# Antibody side chains at the surface of a DUF302 protein

An arginine projecting from a strand marked one side of the binding site on this bacterial DUF302 domain-containing protein. From there, the site extended across proline-containing loops to a helix and the amino terminus. All structures and binding changes described here were computational predictions rather than experimental observations.

Target sequence: MLELSPRQMQVMERLIEAGFRPIAIPPYESALCMRKGECVAALAPVPNAGMKLLAPPSYLVDGNFSVKLKRGNGEIFVWKKRALAATPERVRELESFKKEIQEILESPPKQ

Starting antibody Fv: VH: QVQLVQSGAEVKKPGASVKVSCKAFGYTFTKYFMHWVRQAPGQGLEWVGWIFPSRGVINYAQKFQGRVTMTRDTSISTAYMELSRLRSDDTAVYYCARQYIYTTYFDIWGQGTMVTVSS VL: DIQMTQSPSSVSASVGDRVTIACRASESYSYILNWYQQRPGKAPQLLIYATDYLESGVPSRFSGSGSGTDFTLTINSLQPEDFATYYCQQISDGVWTFGGGTKLEIK

In silico complex, binder last:
């Protein structure tokens, strides 16, 4: 199994302390998905550094990654045949999630 | 050699409490979640909860909220699970199992601790 | 919590048979599952992680597959040591959930 460096471990510990929790969805083999509220991110280690996002974080649809798409005059989060309206509240939740996780990923190492 | 060694069997009366220990060998204790899983005689596996030893962050299954307490002593690489207000249906083998922080599966399990609750 | 339903609850088979065990999630999600083997009187052992990846030391006669809500564990050419109970496991929001188990017995 992959052994994380001290810097990578510190990032993962900060995520756990901040309430991010693992969720077992694709992509899984080379990345771990972390959920907080209705938002999710896939993370992978960066050699000689911390962790990175493999894709932009997304809002969960049926417990899976979604893609934000335009639909008529609004936006939706879509996974396969399922869709949710990208309401202002959901968009704010996703943007807050992105900001928080990026701050943790960019935090300077201590050690 | 990586292994988890649990405390010995316990016999308890209804209403009592039990505290099971799980000592880790051969790996960095603070890099892994410690999970507790129980199995009643002839029954399946039931997840009780986890502790992350570094700062003692816990998460319990809803069924056990208010009755279970998970702790650890990082100086001796040992995790503990205490279950209070025991009932006869708490009779089970209690396992500890580790999960690396960057995975989702339990790769090493303790040998199990039989807890029998009877009058 | 998501419920995991395993079927069958028990199966009888002979050495050399091919056996398939199913695990179904209660909701229409695209999950990745782990599988555990438990021999009588022993602790469970990890068999398959992330749906179809074999743990180190697991024989190639074991395989996993599936997506969405439906997952399977297949054992090709059963051996005497394979008679055990098998559990699927999924994870959501920091909660781990096991299936009810499938007991594989000698015919």
């Amino acid at each position: 199994m992959l052994e994380l460096s001290p810097r990578q471990m510190q990032v993962m510990e900060r995520l756990i302390e901040a309430g991010f929790r693992p969720i077992a969805i694709p992509p899984y083999e080379s990345a771990l998905c972390m959920r907080k509220g209705e938002c999710v991110a896939a993370l992978a280690p960066v050699p000689n550094a911390g962790m990175k996002l493999l894709a932009p974080p997304s809002y969960l649809v049926d417990g899976n990654f979604s893609v934000k798409l335009k639909r008529g005059n609004g936006e939706i989060f879509v996974w396969k045949k399922r869709a949710l309206a990208a309401t202002p509240e959901r968009v704010r939740e996703l943007e807050s999630f992105k900001k928080e996780i990026q701050e943790i990923l960019e935090s300077p190492p201590k050690q | 050699q990586v292994q988890l060694v649990q405390s010995g069997a316990e016999v308890k009366k209804p209403g009592a409490s039990v505290k099971v220990s799980c000592k880790a060998f051969g790996y960095t204790f603070t890099k892994y979640f410690m999970h507790w899983v129980r199995q009643a005689p002839g029954q399946g596996l039931e997840w009780v909860g986890w502790i992350f030893p570094s700062r003692g962050v816990i998460n319990y299954a809803q069924k056990f909220q208010g009755r279970v307490t998970m702790t650890r002593d990082t100086s001796i690489s040992t995790a503990y699970m205490e279950l209070s207000r025991l009932r006869s249906d708490d009779t089970a083998v209690y396992y500890c199992a580790r999960q690396y922080i960057y995975t989702t599966y339990f790769d090493i399990w303790g040998q199990g601790t039989m807890v029998t609750v009877s009058s | 919590d998501i419920q995991m339903t395993q079927s069958p609850s028990s199966v009888s088979a002979s050495v050399g048979d091919r056996v398939t065990i199913a695990c179904r999630a209660s909701e229409s999600y695209s999950y990745i599952l782990n599988w555990y083997q438990q021999r009588p009187g022993k602790a469970p052992q990890l068999l398959i992680y992330a749906t179809d990846y074999l743990e180190s030391g697991v024989p190639s006669r074991f395989s996993g597959s599936g997506s969405g809500t439906d997952f399977t564990l297949t054992i090709n050419s059963l051996q005497p040591e394979d008679f055990a109970t098998y559990y699927c496991q999924q994870i959501s929001d920091g909660v781990w959930t096991f299936g009810g188990g499938t007991k594989l017995e000698i015919k």

Residues were numbered sequentially along each chain, without an antibody numbering scheme. Each candidate was built on, and compared with, the best design so far, termed the incumbent.

## The light chain opposite target R35

Carrying light-chain S92→D, the antibody was predicted to bind far more strongly than the starting design. Serine had hydrogen-bonded to target R35, whereas aspartate formed a salt bridge with it and rested against target I23. Pairing opposite charges plausibly explained the gain, and this candidate became the incumbent.

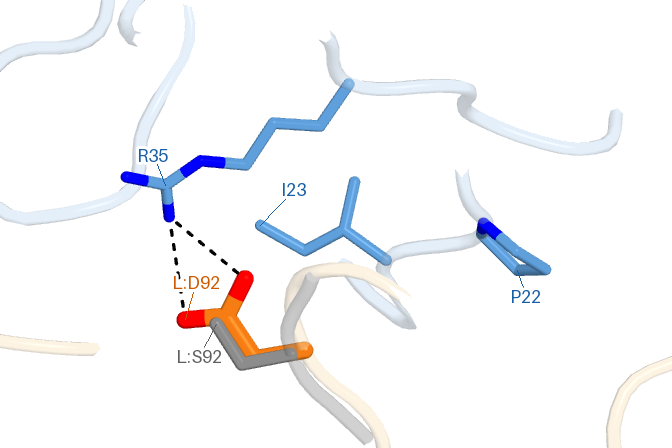
Light-chain S92→D, with the old side chain in gray, the new one in orange, and target P22, I23 and R35 in blue. The close-ups each come from a single predicted structure, whose polar contacts are dashed; only those that persist from model to model count as bonds in the text.

The light-chain D92→Y variant's predicted affinity decreased sharply. No reliable pose emerged, but a bulky, neutral tyrosine could not have preserved aspartate's salt bridge to target R35.

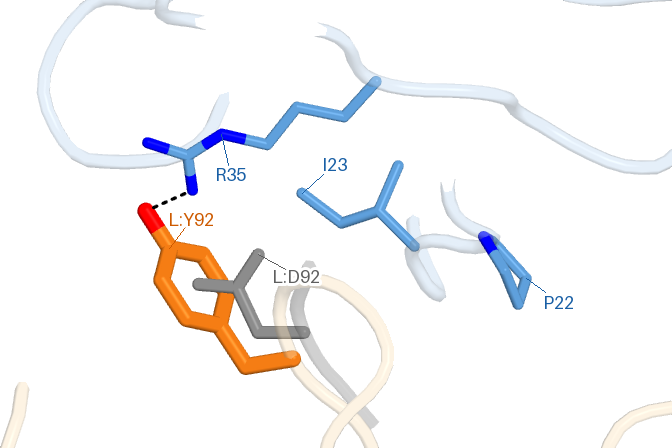
Light-chain D92→Y beside target P22, I23 and R35.

## Heavy-chain CDR3 and the surrounding loops

For heavy-chain Y102→T with light-chain Y31→A and I32→T, the prediction was much weaker binding. Heavy-chain Y102 had nestled among target L4, M12, A31, L32, P45 and M51 and hydrogen-bonded to the L43 backbone; threonine retained only L32. The pose shifted, light-chain position 31 traded target I25 for G63, and light-chain positions 32 and 91 lost their backbone hydrogen bonds to target A24.

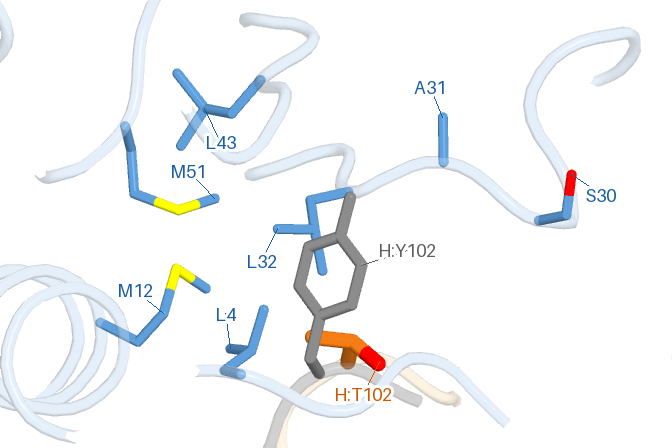
Heavy-chain Y102→T among target L4, M12, A31, L32, L43 and M51.

Carrying just heavy-chain Y102→T and light-chain Y31→A, the antibody was expected to be a far weaker binder than the incumbent. The changes removed the rings that had met the target's hydrophobic patch around L32 and its I25, respectively. The new pose was too uncertain to interpret.

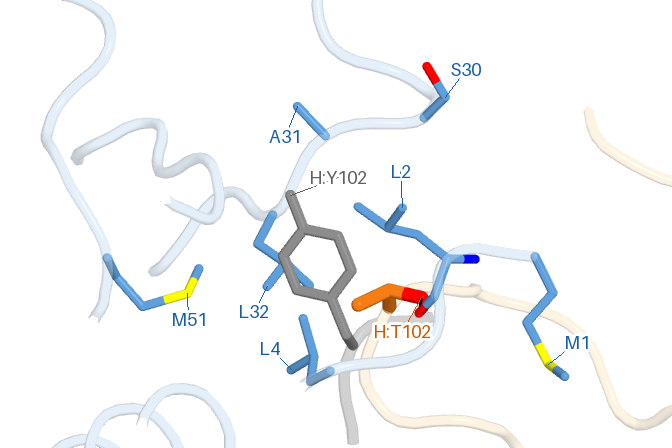
Heavy-chain Y102→T near target L2, L4, A31, L32 and M51.

With heavy-chain R55→N and I101→K plus light-chain D92→M, computed affinity fell steeply. The changes removed the charges paired with target E17 and R35 and put lysine where isoleucine had touched target M9, M12 and E13. Any of these could have contributed, and no dependable pose was obtained.

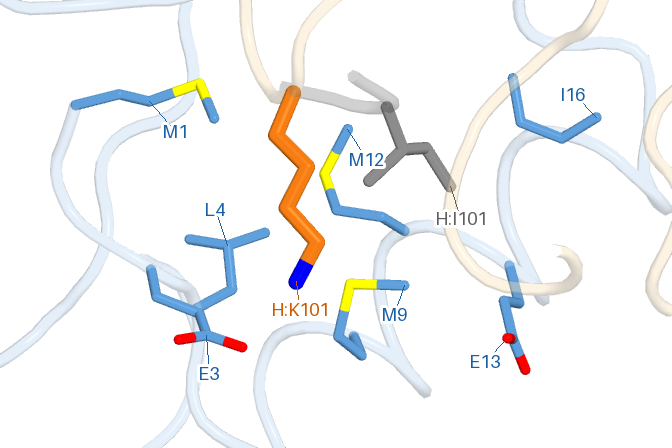
Heavy-chain I101→K laid onto the earlier design's pose, near target M9, M12, E13 and I16.

The prediction for heavy-chain I101→V with Y102→T was a large drop in binding. Valine kept target M9 and M12 but lost E13, while threonine reached only target L4 and L32. The light-chain backbone bonds to target A24 disappeared again, suggesting that the disturbance spread beyond the altered loop.

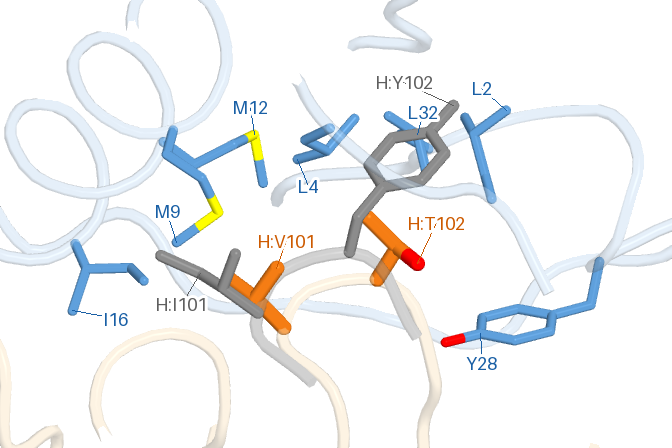
Heavy-chain I101→V and Y102→T with target L4, M9, M12 and L32.

Carrying light-chain Y31→A alone, the antibody was predicted to bind about as well as the incumbent, which was retained. Alanine gave up target I25 and only grazed A24 and P26, while light-chain S30 gained contact with target P26. This tyrosine therefore appeared dispensable.

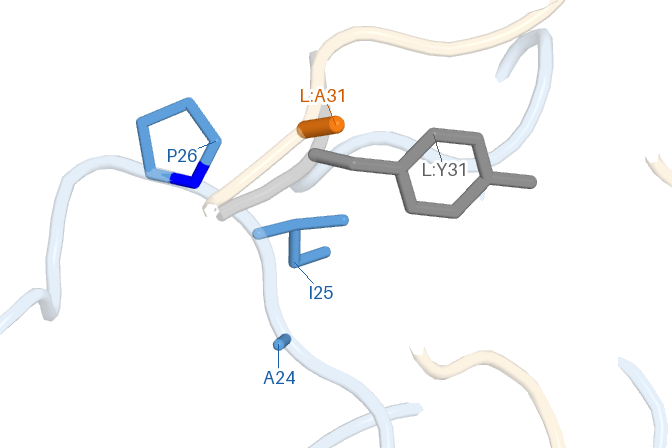
Light-chain Y31→A beside target A24, I25 and P26.

The variant combining heavy-chain Y102→T with light-chain Y31→A and Y53→K had greatly decreased predicted affinity. Lysine replaced a hydrogen bond to target E29 with a salt bridge, and threonine found backbone hydrogen bonds at target L2 and A31. These apparently could not offset the reduced hydrophobic packing and lost backbone bonds to target A24.

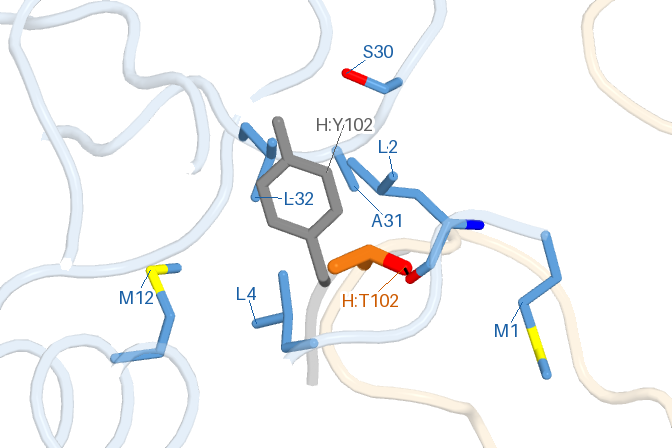
Heavy-chain Y102→T with target L2, L4, M12, A31 and L32.

For heavy-chain F33→Y with Y102→T, modelled binding was far down. Either ring at heavy-chain position 33 lay against target I16, whereas threonine again forfeited target M12, P45 and M51, making it the likelier cause.

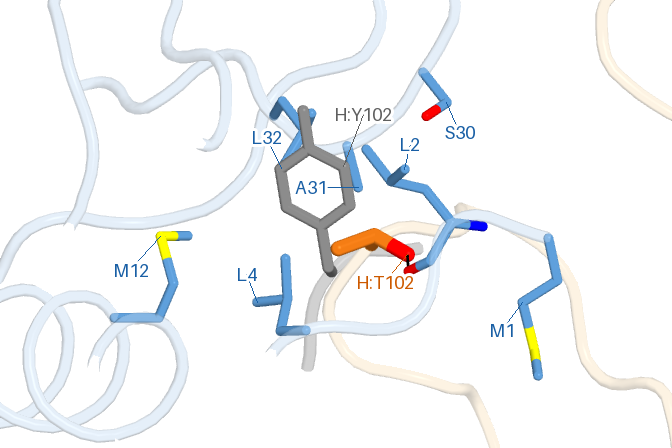
Heavy-chain Y102→T near target M1, L2, L4, M12 and L32.

Carrying heavy-chain I101→V with light-chain I32→T and Y53→K, the antibody was expected to bind more strongly than the incumbent. Valine met target L4 and M12 in place of M9, M12 and E13, threonine preserved the backbone bond to target A24, and lysine had no stable partner where tyrosine had engaged target E29. Heavy-chain T28 and K31 newly reached target E3, which may have helped. No single change could be credited, and all three were carried forward.

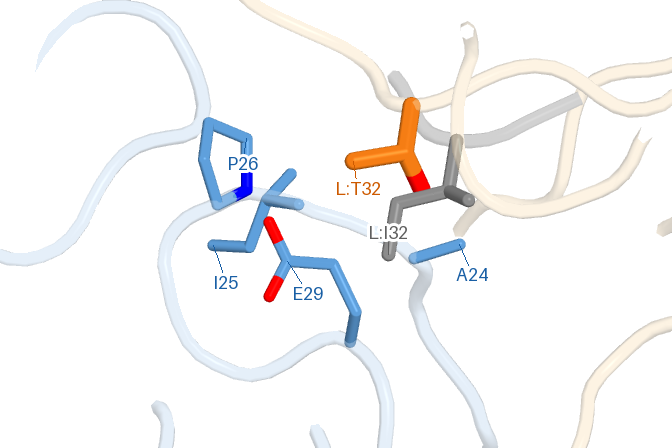
Light-chain I32→T beside target A24, I25, P26 and E29.

On this background, the predicted affinity of the heavy-chain Y102→T, light-chain Y31→A variant decreased. Threonine held target L4 and L32 but lost P45 and M51, and the new contacts with target E3 vanished. Light-chain position 31 made only glancing contacts before and after.

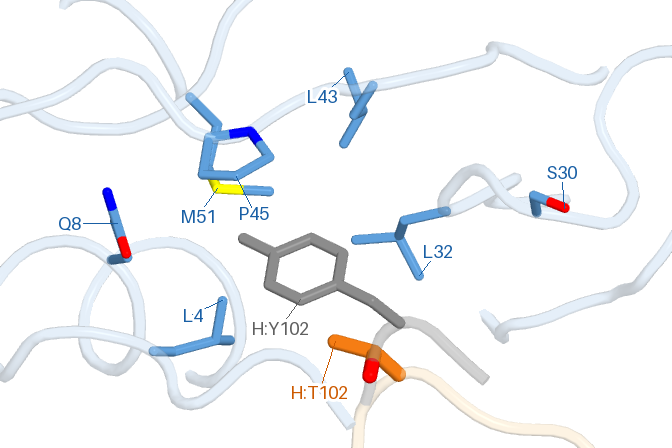
Heavy-chain Y102→T among target L4, L32, L43, P45 and M51.

## The rim and the hydrophobic patch

The prediction for heavy-chain N59→T with light-chain Y29→H was weaker binding. Heavy-chain position 59 merely brushed target R21 in either form, but histidine only skimmed target D62 and G63, where tyrosine had sat firmly. That looser fit may have mattered, as may the accompanying loss of heavy-chain contacts with target E3.

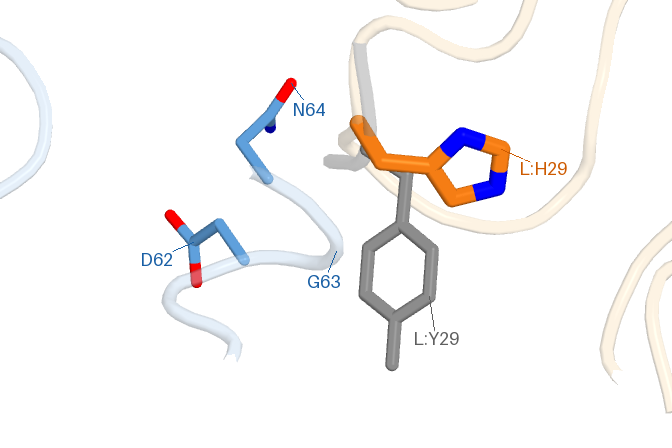
Light-chain Y29→H beside target D62, G63 and N64.

Carrying heavy-chain Y102→T alone, the antibody was predicted to be a far weaker binder. Of target L4, L32, P45 and M51, only L32 remained in contact, and the pose moved. This isolated the change as costly on this incumbent, presumably because a short, polar side chain covered too little of the patch.

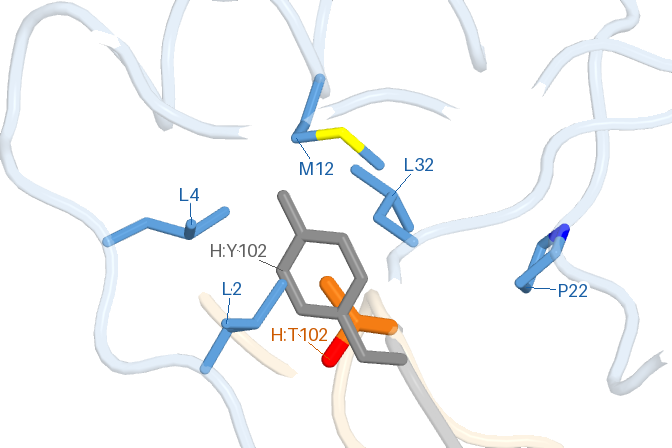
Heavy-chain Y102→T near target L2, L4, M12, P22 and L32, with the old binder laid onto the new pose.

With heavy-chain N59→D and light-chain S28→N, computed affinity dropped sharply. These positions only grazed target R21 and D62, respectively, before and after. Heavy-chain T28 lost its hydrogen bonds to target E3, but the local contacts did not explain so large an effect.

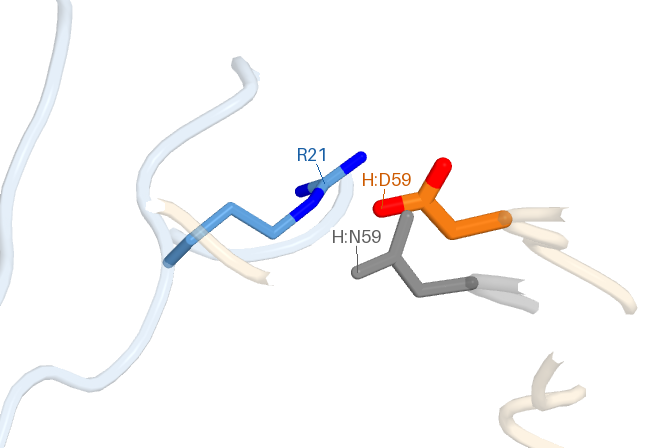
Heavy-chain N59→D beside target R21.

## Around target P22 to P26 and the adjoining patch

For light-chain Y31→A with I91→D, predicted binding was up. Alanine settled against target P26, which tyrosine had scarcely reached. Aspartate only brushed target P22, giving up isoleucine's packing along P22 to A24 and its backbone bond to A24. The pose shifted, bringing heavy-chain F33 onto target I16 and P22 and heavy-chain F52 onto target E13. The gain may have come from this repositioning, since aspartate's own contacts did not explain it. Both changes entered the incumbent.

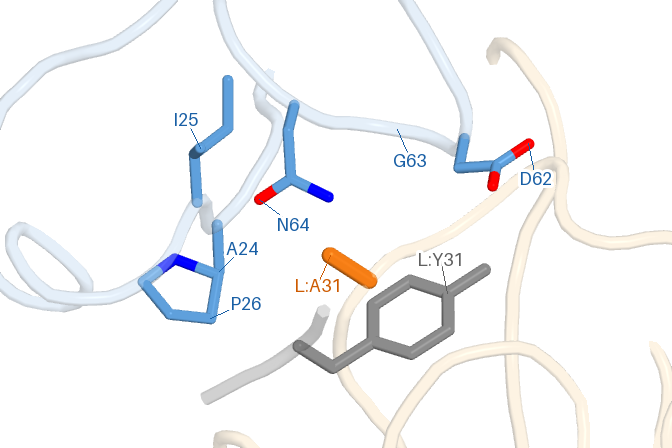
Light-chain Y31→A with target A24, I25, P26, D62, G63 and N64.

Carrying heavy-chain V101→I and Y102→F, the antibody was expected to bind more weakly than this new incumbent. Isoleucine added target I16, and phenylalanine gained target M9 and M12 but lost tyrosine's hydrogen bond to the target L2 backbone. Heavy-chain K31 also lost its bond to the target L4 backbone. Extra hydrophobic contact apparently did not compensate here.

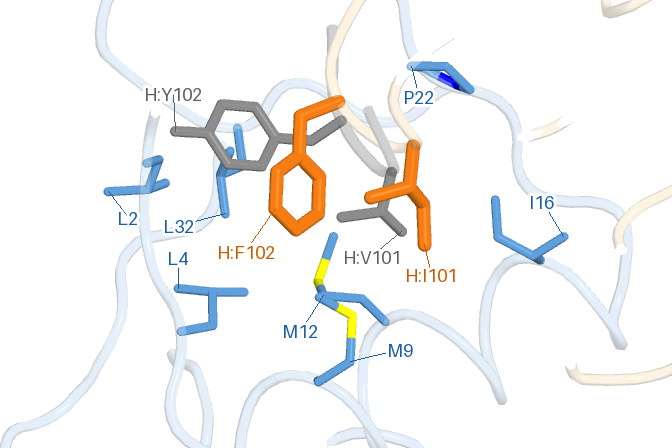
Heavy-chain V101→I and Y102→F among target L2, L4, M9, M12, I16 and L32.

In the variant with heavy-chain Y102→I and F106→M plus light-chain D93→Y, predicted affinity was roughly maintained. Isoleucine kept target L2 and L32 without the hydrogen bond, and heavy-chain position 106 had no lasting target contact in either form. Light-chain Y93 exchanged a salt bridge to target R35 for packing across R21, R35, K36 and G37 and an added bond to the G19 backbone. Gains and losses may have cancelled, and the incumbent stayed.

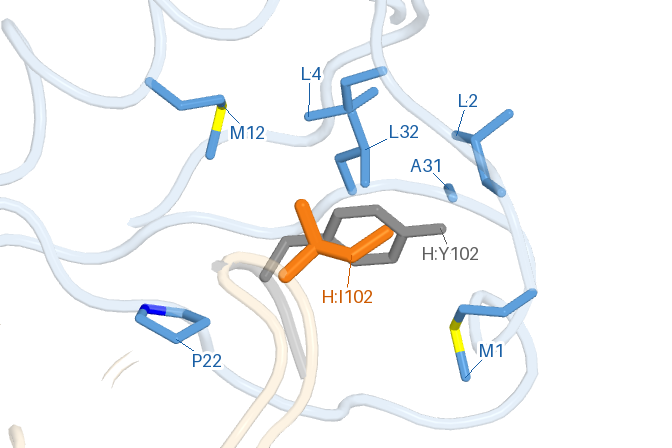
Heavy-chain Y102→I near target L2, L4, M12 and L32.

For heavy-chain Y102→T and T104→E with light-chain T32→V, modelled binding was essentially flat. Heavy-chain T102 touched only target L32, while glutamate released target P22, kept I23 and hydrogen-bonded to the A24 backbone. Valine preserved the contacts with target A24 and P26. The companion changes or the incumbent's shifted pose may have made the tyrosine less necessary. None of these changes was adopted.

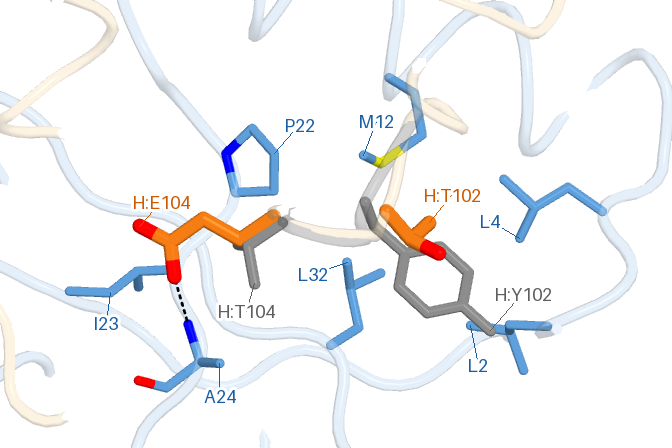
Heavy-chain Y102→T and T104→E with target L2, L4, P22, I23, A24 and L32.

## The interface as a whole

The best design combined heavy-chain I101→V with light-chain Y31→A, I32→T, Y53→K, I91→D and S92→D. It was predicted to bind far more strongly than the start, through a confidently modelled interface.

Its sequence: VH: QVQLVQSGAEVKKPGASVKVSCKAFGYTFTKYFMHWVRQAPGQGLEWVGWIFPSRGVINYAQKFQGRVTMTRDTSISTAYMELSRLRSDDTAVYYCARQYVYTTYFDIWGQGTMVTVSS VL: DIQMTQSPSSVSASVGDRVTIACRASESYSATLNWYQQRPGKAPQLLIYATDKLESGVPSRFSGSGSGTDFTLTINSLQPEDFATYYCQQDDDGVWTFGGGTKLEIK

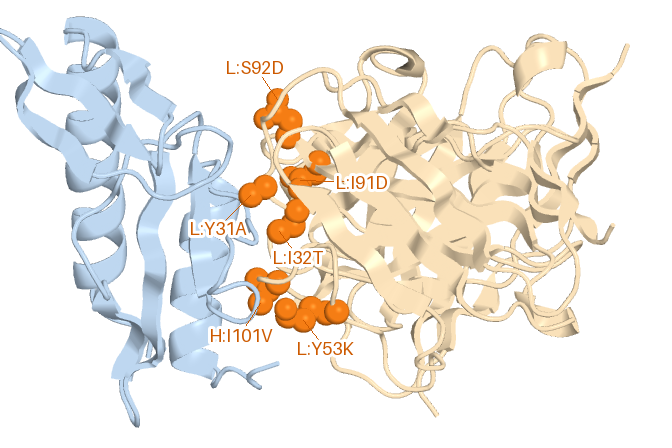
The final complex, with the target in pale blue, the binder in pale orange and side chains differing from the start as orange spheres.

The predictions favored negative charge opposite target R35, most clearly aspartate at light-chain position 92, with light-chain D93 alongside. At the hydrophobic patch they favored heavy-chain Y102, which combined broad packing with a hydrogen bond to the target backbone, supported by heavy-chain Y100 and a compact aliphatic residue at heavy-chain position 101. In the final model, heavy-chain F33 and F52 covered target I16, while heavy-chain K31 paired with target E3 and heavy-chain R55 with target E13 and E17, although none was tested alone. Small residues sufficed at light-chain positions 31 and 32, beside target P26.

The predictions disfavored tyrosine at light-chain position 92 and replacement of heavy-chain Y102, which broke even only on the last incumbent and alongside other changes. They also disfavored the paired rim changes at heavy-chain N59 and light-chain S28 or Y29, even where the original contacts looked slight.